# Designing a minibinder for a TubC N-terminal docking domain-containing protein

The target is a TubC N-terminal docking domain-containing protein from Rubrobacteraceae.

Target sequence: MNAKLLLDDLRGRGVKIETDGERLLVDAPAGVITEDLRDALIKNKTGLLKLLERERRRLEEASMRGLIIRWSEYPTWIKLHDPLTGEWHEVRASECLPGIIRTANRYYRRKDDTA

Starting binder: MSEDEKKFYALLARFSRDTLEVLKQFGIPREYEPGMSFEAFEKRVERILKSKKFKKLLEEYRERKASRPGYTYLIL

Structure prediction before any mutation:
């Protein structure tokens, strides 16, 4: 099992997982983290840290392009603010791939340019 | 959007949810206010993060999360 598949599986189970730089911060409903999953987390720690750091850098890039990103109250979700419409959009953090961020950023920039 | 506003949100995106919740107790906003200087804001946040009070409050916050009934909180 690779780190990407593990991350997707955990998030599908409602597990909140992030990093503070060197550690995994894992917040889950009771009973979700079995001994096998705990062992998998430990085994895949380095790969998970790399994936989480890459996601954070992509969120930073989105912010520098003018898309507003905030933490959701819902596990593993972020909120995206479209300042041209005033609307909030919720997406899973794992779904904030560069292509999605680029498209949202392009939409935001085009509306700003017409003003 | 101003360069300062972009930098503001980029800085906040670097922090964990735990860190953002504790920073809130120090009055750190989660939304950019027009006229805010990013340089001043960044220095204020850096000073808070290095403080003994912040580190203590973060530890206490995480202890409370770990004690919630119905949840598991792991730091690995």

All structures and binding outcomes here come from computational prediction, and none has been measured.

## Y73->F

Problem: Y73, in the binder's C-terminal strand, lies against target V26 and D27. What happens without its hydroxyl?

Solution: Y73->F is predicted to bind worse. Phenylalanine meets the same residues, and binder L12 even picks up target L97. The hydroxyl may suit this partly polar surface, but the contacts do not show why. The starting binder remains the current lead.

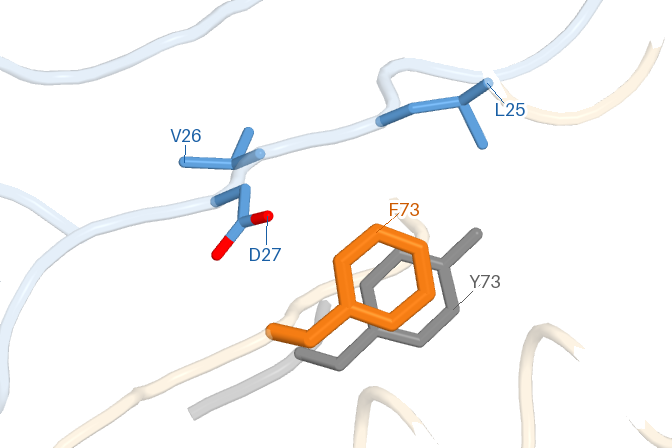
Y73->F beside target L25, V26 and D27, with the old side chain in gray, the new one in orange and target residues in blue. In every panel, a dashed line is a polar contact in that particular model; only those that persist from model to model count as bonds in the text.

## R14->A

Problem: How does the binder fare with a small, neutral residue at position 14 of its first helix?

Solution: R14->A is expected to hurt. Arginine rests against target E60 and forms a salt bridge with it, whereas alanine keeps only the backbone hydrogen bond to target R56. Losing the charge pair and its packing is the likely cost, and R14 stays.

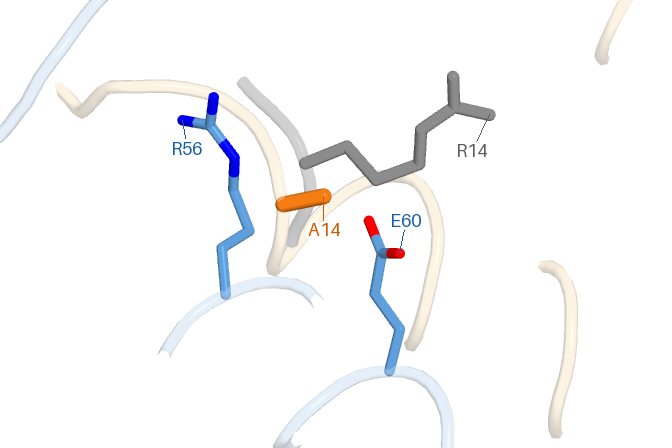
R14->A with target R56 and E60.

## L76->G

Problem: What if the binder's last residue, at the tip of its strand, has no side chain?

Solution: L76->G is predicted to be very harmful. Glycine preserves the backbone pairing with target L24 and makes a backbone hydrogen bond to target K45, but leucine's hydrophobic contact with target L41 disappears. Binder R62 also leaves target L25. The leucine probably anchors the strand's end, and it is retained.

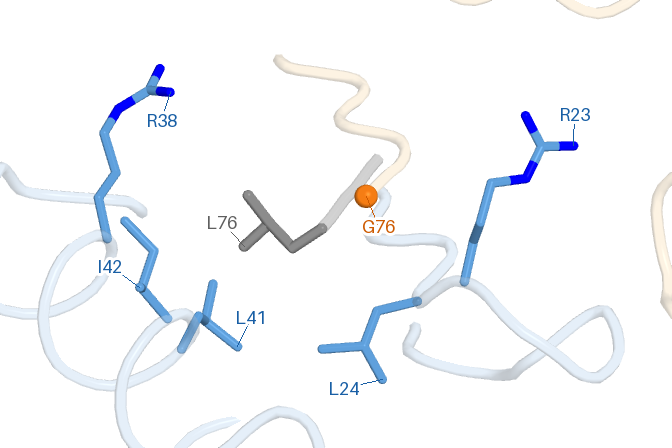
L76->G near target L24, R38, L41 and I42.

## L74->N

Problem: Binder L74 pairs through its backbone with target V26. Does a polar side chain suit this spot?

Solution: The L74->N design is predicted to bind worse. The pairing survives, and asparagine adds a hydrogen bond to target R38. That bond may not repay the cost of taking an amide out of water and placing it near the nonpolar V26 and I33 of the target. The current lead keeps leucine.

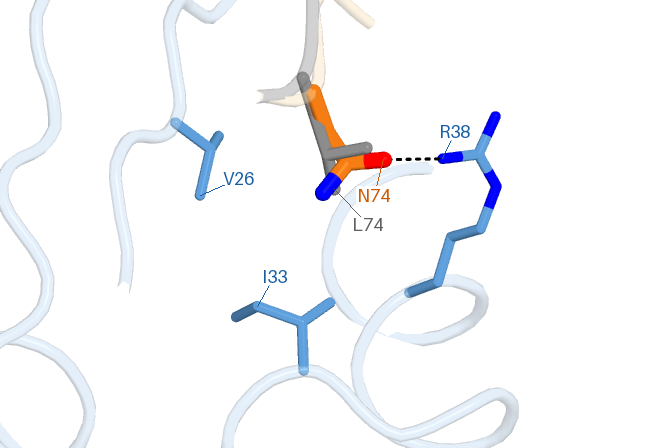
L74->N among target V26, I33 and R38.

## Y71->S

Problem: What does a small polar residue do in place of Y71, at the start of the binder's strand?

Solution: Y71->S is expected to hurt binding. Tyrosine sits against target P29, while serine only grazes the target from D27 to A30. Aromatic rings stack well on proline, and serine is probably too small to substitute. Y71 stays.

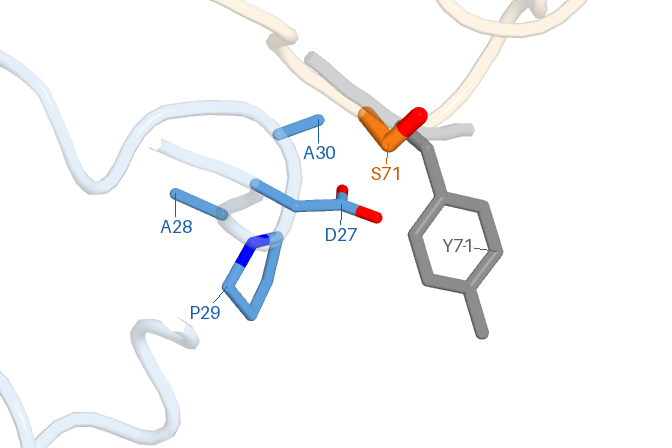
Y71->S along target D27, A28, P29 and A30.

## L76->S

Problem: Can serine stand in for the binder's terminal leucine?

Solution: With L76->S, the design is predicted to bind far worse. The backbone still pairs with target L24, but the contact with target L41 goes, the binder shifts, and its A13 loses target L59. Glycine and serine both give up L41, which suggests a need for hydrophobic bulk. The change is dropped.

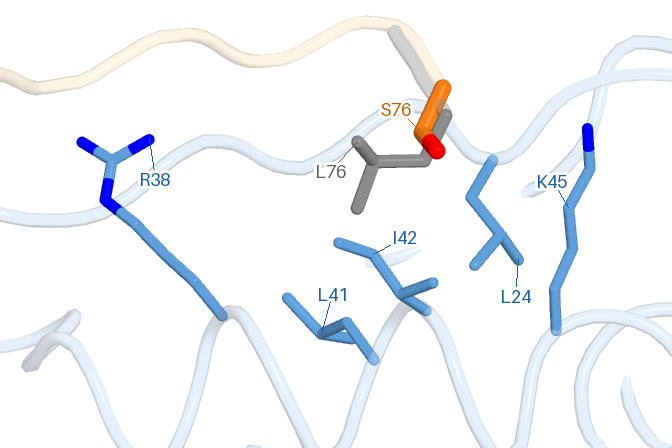
L76->S with target L24, L41, I42 and K45.

## E3->R

Problem: What follows from reversing the charge at position 3, early in the binder's first helix?

Solution: E3->R is predicted to be harmful. Both side chains merely brush target M64, and binder R17 gains a salt bridge with target E18, so the contacts do not explain the result. One possibility is that glutamate better stabilizes the partially positive start of a helix. E3 remains.

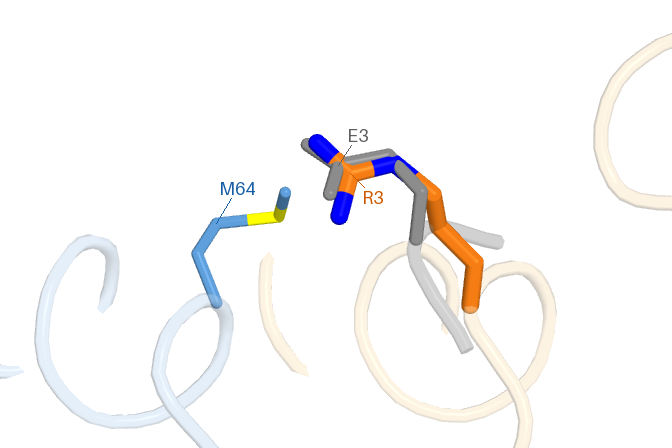
E3->R near target M64.

## E5->I

Problem: Binder E5, in the same helix, lies just within reach of target I68. How does a hydrophobic residue fare here?

Solution: E5->I is expected to hurt. Isoleucine makes no consistent contact with the target, so even glutamate's faint touch on I68 is gone. The change probably leaves a greasy side chain facing water, and it is not kept.

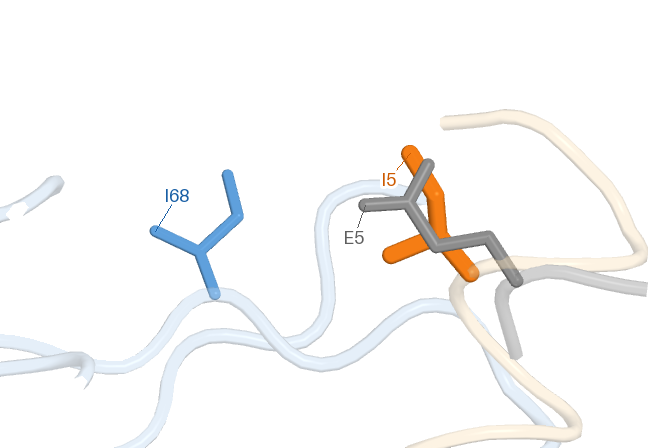
E5->I near target I68.

## Y73->I

Problem: Can a branched aliphatic side chain replace the ring at position 73 of the binder's strand?

Solution: Y73->I is predicted to bind much worse. Tyrosine covers target V26 and D27, but with isoleucine the binder cannot be placed reliably, so no new contacts can be read. Isoleucine generally favors strands, which suggests the trouble lies in losing the ring. Y73 stays.

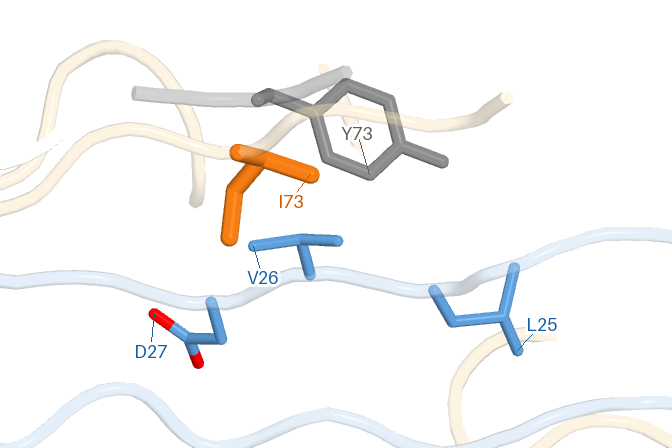
Y73->I with target L25, V26 and D27.

## Y73->M

Problem: What about a long, flexible side chain at the same position?

Solution: Y73->M is predicted to be very harmful. Again, tyrosine's fit against target V26 and D27 gives way to an uncertain binding arrangement. Phenylalanine costs less than either nonaromatic residue, so a flat ring seems to matter most, with the hydroxyl adding something more. The starting binder is still the current lead.

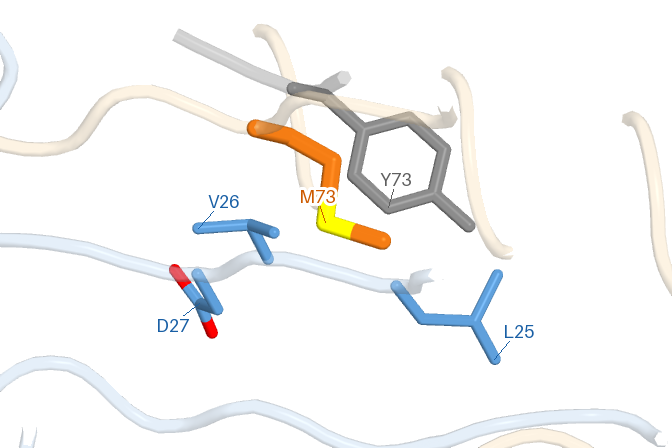
Y73->M beside target L25, V26 and D27.

## A13->P

Problem: Binder A13, near the end of the first helix, touches target L59. What does proline do here?

Solution: A13->P is predicted to be helpful. Proline keeps L59 and also reaches target E60 and W71. Binder Y9 gains a backbone hydrogen bond to target S63, while binder R14 loses its own to target R56. Proline often disrupts helices, but near this helix's end its compact ring may simply fill the space better. This design becomes the current lead.

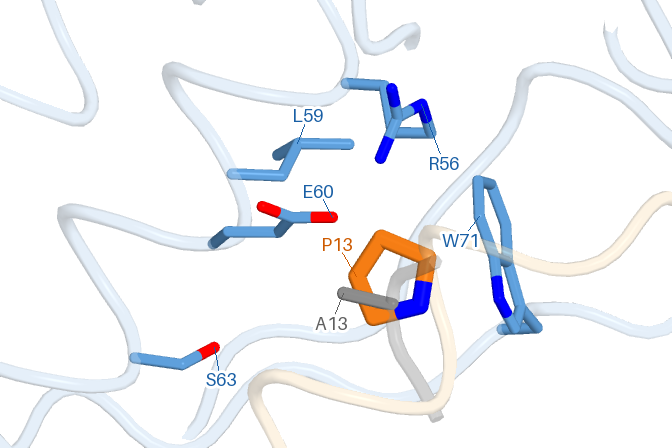
A13->P among target L59, E60, S63 and W71.

## L74->Q

Problem: How does glutamine, a longer amide than asparagine, behave at position 74 of the binder's strand?

Solution: L74->Q is predicted to bind worse than the current lead. It keeps the backbone pairing with target V26 and adds a hydrogen bond to target R38. Elsewhere, binder K65 settles against target D27 and binder R62 leaves target L25. The same outcome for both amides suggests a preference for nonpolar residues, and L74 stays.

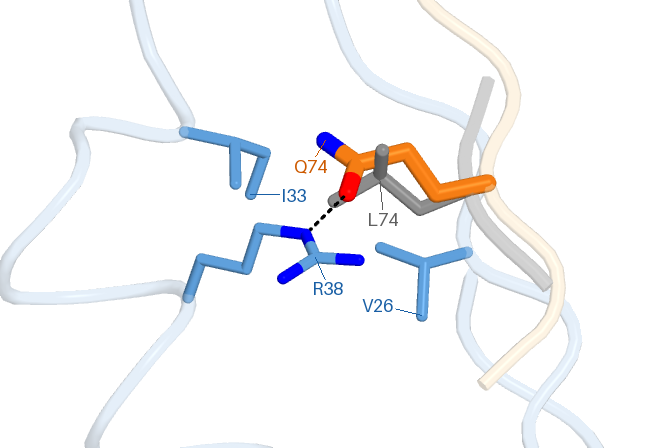
L74->Q with target V26, I33 and R38.

## S16->A

Problem: S16 sits in the loop after the binder's first helix. What happens when it becomes alanine?

Solution: S16->A is expected to hurt. Serine only skims target E18, T19 and L25, while alanine presses against E18. Binder R14 regains its bond to target R56, but binder M1, Y9 and E31 lose contacts with target G66, S63 and R70, respectively. Serine may help shape the turn that positions these parts, and it is retained.

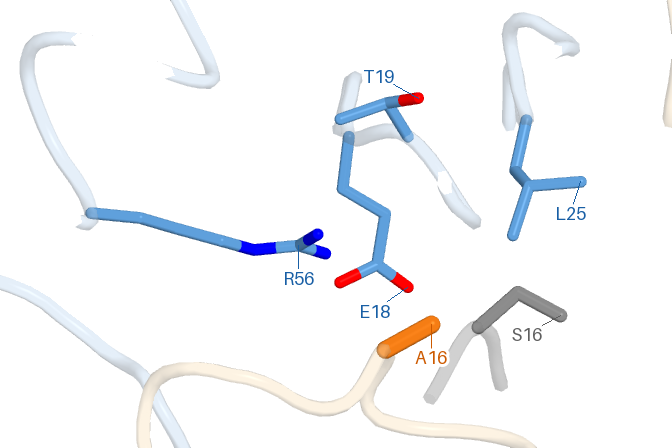
S16->A near target E18, T19 and L25.

## R17->S

Problem: In the current lead, R17 of the binder's second helix touches target W71 and hydrogen-bonds to the backbone of target S72. How does serine compare?

Solution: R17->S is predicted to bind better. Serine gives up those contacts, but keeps the backbone hydrogen bond to target E18 and adds one from its side chain.

Binder M1 now reaches target H81, binder L12 meets target Y107, and the backbone of binder P13 bonds to target R106. A short, neutral side chain may let this region settle more closely. The design is the new current lead.

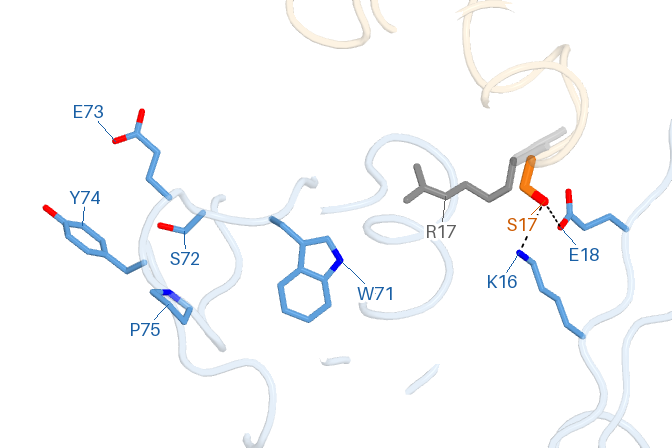
R17->S with target K16, E18, W71 and S72.

## P13->R

Problem: With S17 in place, what does a long, charged residue do at binder position 13?

Solution: P13->R is predicted to be harmful. Proline contacts target L59, E60 and Y107 and bonds through its backbone to target R106, while arginine holds only L59. Binder M1 and Y9 also lose target I68. Arginine probably fits this spot less snugly than the rigid ring, so P13 stays.

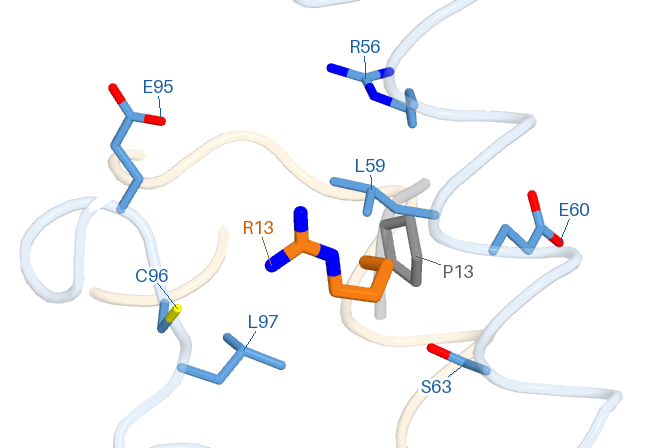
P13->R among target R56, L59, E60 and S63.

## R30->L

Problem: R30, in a binder loop, leans on target Y108. What is the effect of leucine here?

Solution: R30->L is expected to help. The contact moves to target R109, where leucine can lie along the nonpolar part of the arginine side chain. Removing a positive charge beside this arginine-rich stretch of the target may also contribute. The current lead now carries P13, S17 and L30.

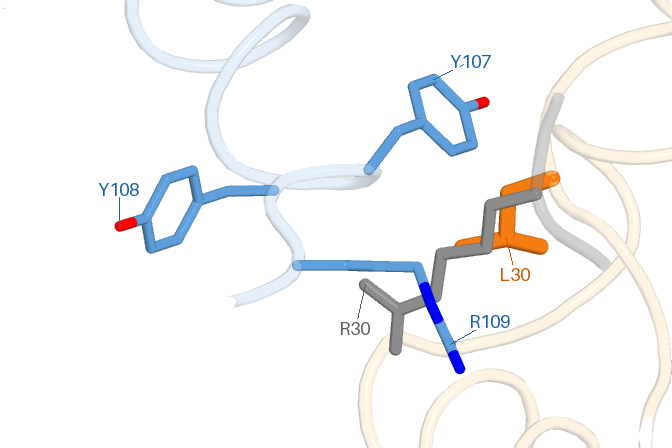
R30->L beside target Y107, Y108 and R109.

## P13->S

Problem: Does a small polar residue suit binder position 13?

Solution: With P13->S, the design is predicted to bind worse. Proline's packing against target L59 and E60 fades to glancing contact, and the backbone bond to target R106 goes. Binder L12 loses target Y107, and binder E31 loses its salt bridge with target R70. Alanine, arginine and serine all trail proline, pointing to its shape and rigidity rather than size alone. P13 is kept.

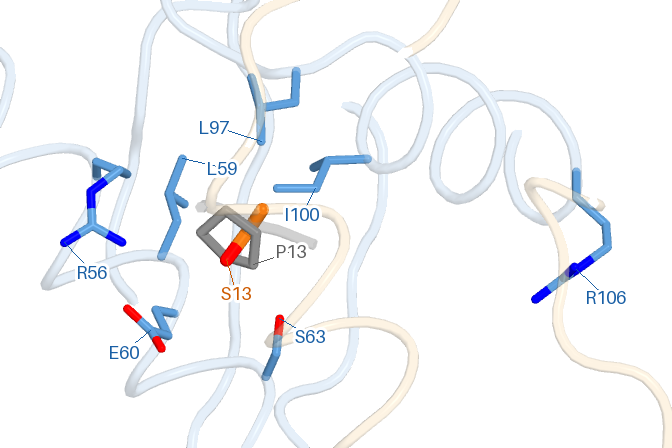
P13->S near target L59, E60, L97 and R106.

## L74->I

Problem: What happens when leucine at position 74 of the binder's strand becomes its isomer?

Solution: L74->I is predicted to be harmless, with no clear gain. Isoleucine keeps the backbone pairing with target V26 and adds contact with target I33, while binder L76 reaches target I42. Set beside the amides, this suggests that staying hydrophobic matters more here than exact shape. The current lead is unchanged.

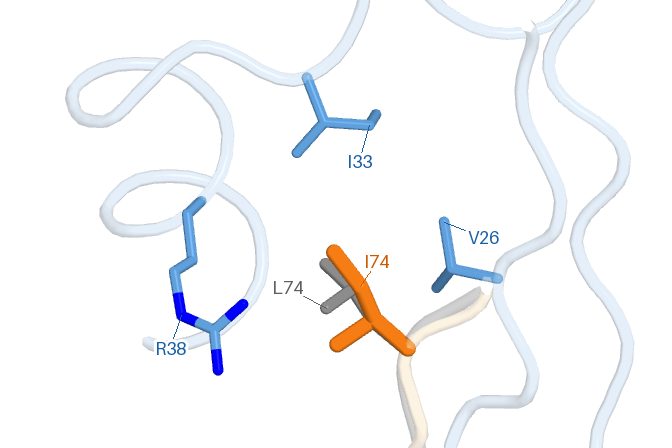
L74->I among target V26, I33 and R38.

## What this target wants from a binder

The best design carries A13->P, R17->S and R30->L. It is predicted to bind far better than the starting binder, with a confidently modelled interface.

Final binder: MSEDEKKFYALLPRFSSDTLEVLKQFGIPLEYEPGMSFEAFEKRVERILKSKKFKKLLEEYRERKASRPGYTYLIL

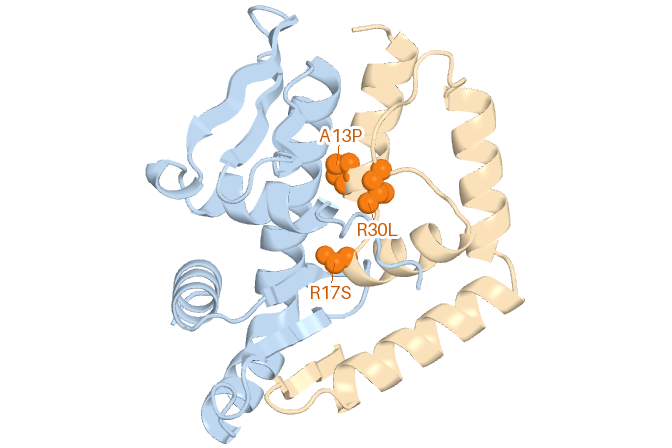
The final complex, with the target in pale blue, the binder in pale orange and the side chains that differ from the start as orange spheres.

The predictions favor a binder strand whose backbone pairs with target L24, V26 and A28, supported by the right side chains. Binder position 76 needs hydrophobic bulk against target L41, and position 73 needs an aromatic ring, preferably tyrosine, over target V26 and D27. These are the most sensitive positions tried. Position 71 favors tyrosine against target P29, and position 74 accepts leucine or isoleucine.

Along the binder's first helix and just beyond it, the predictions favor proline at 13 against target L59 and E60, arginine at 14 to pair with E60, serine at 16, and serine at 17 to hydrogen-bond with target E18. Leucine is preferred over arginine at binder position 30, beside target R109. The modelled interface also includes salt bridges from binder K24 to target D113, E31 to R70, R62 to D20, and K65 and R68 to D27, though no design changes those residues.

The predictions argue against shrinking the binder's side chains at 14, 71 or 76, removing the ring at 73, or placing an amide at 74, even when it gains a hydrogen bond. They also favor leaving binder E3 and E5 alone, although both scarcely reach the target.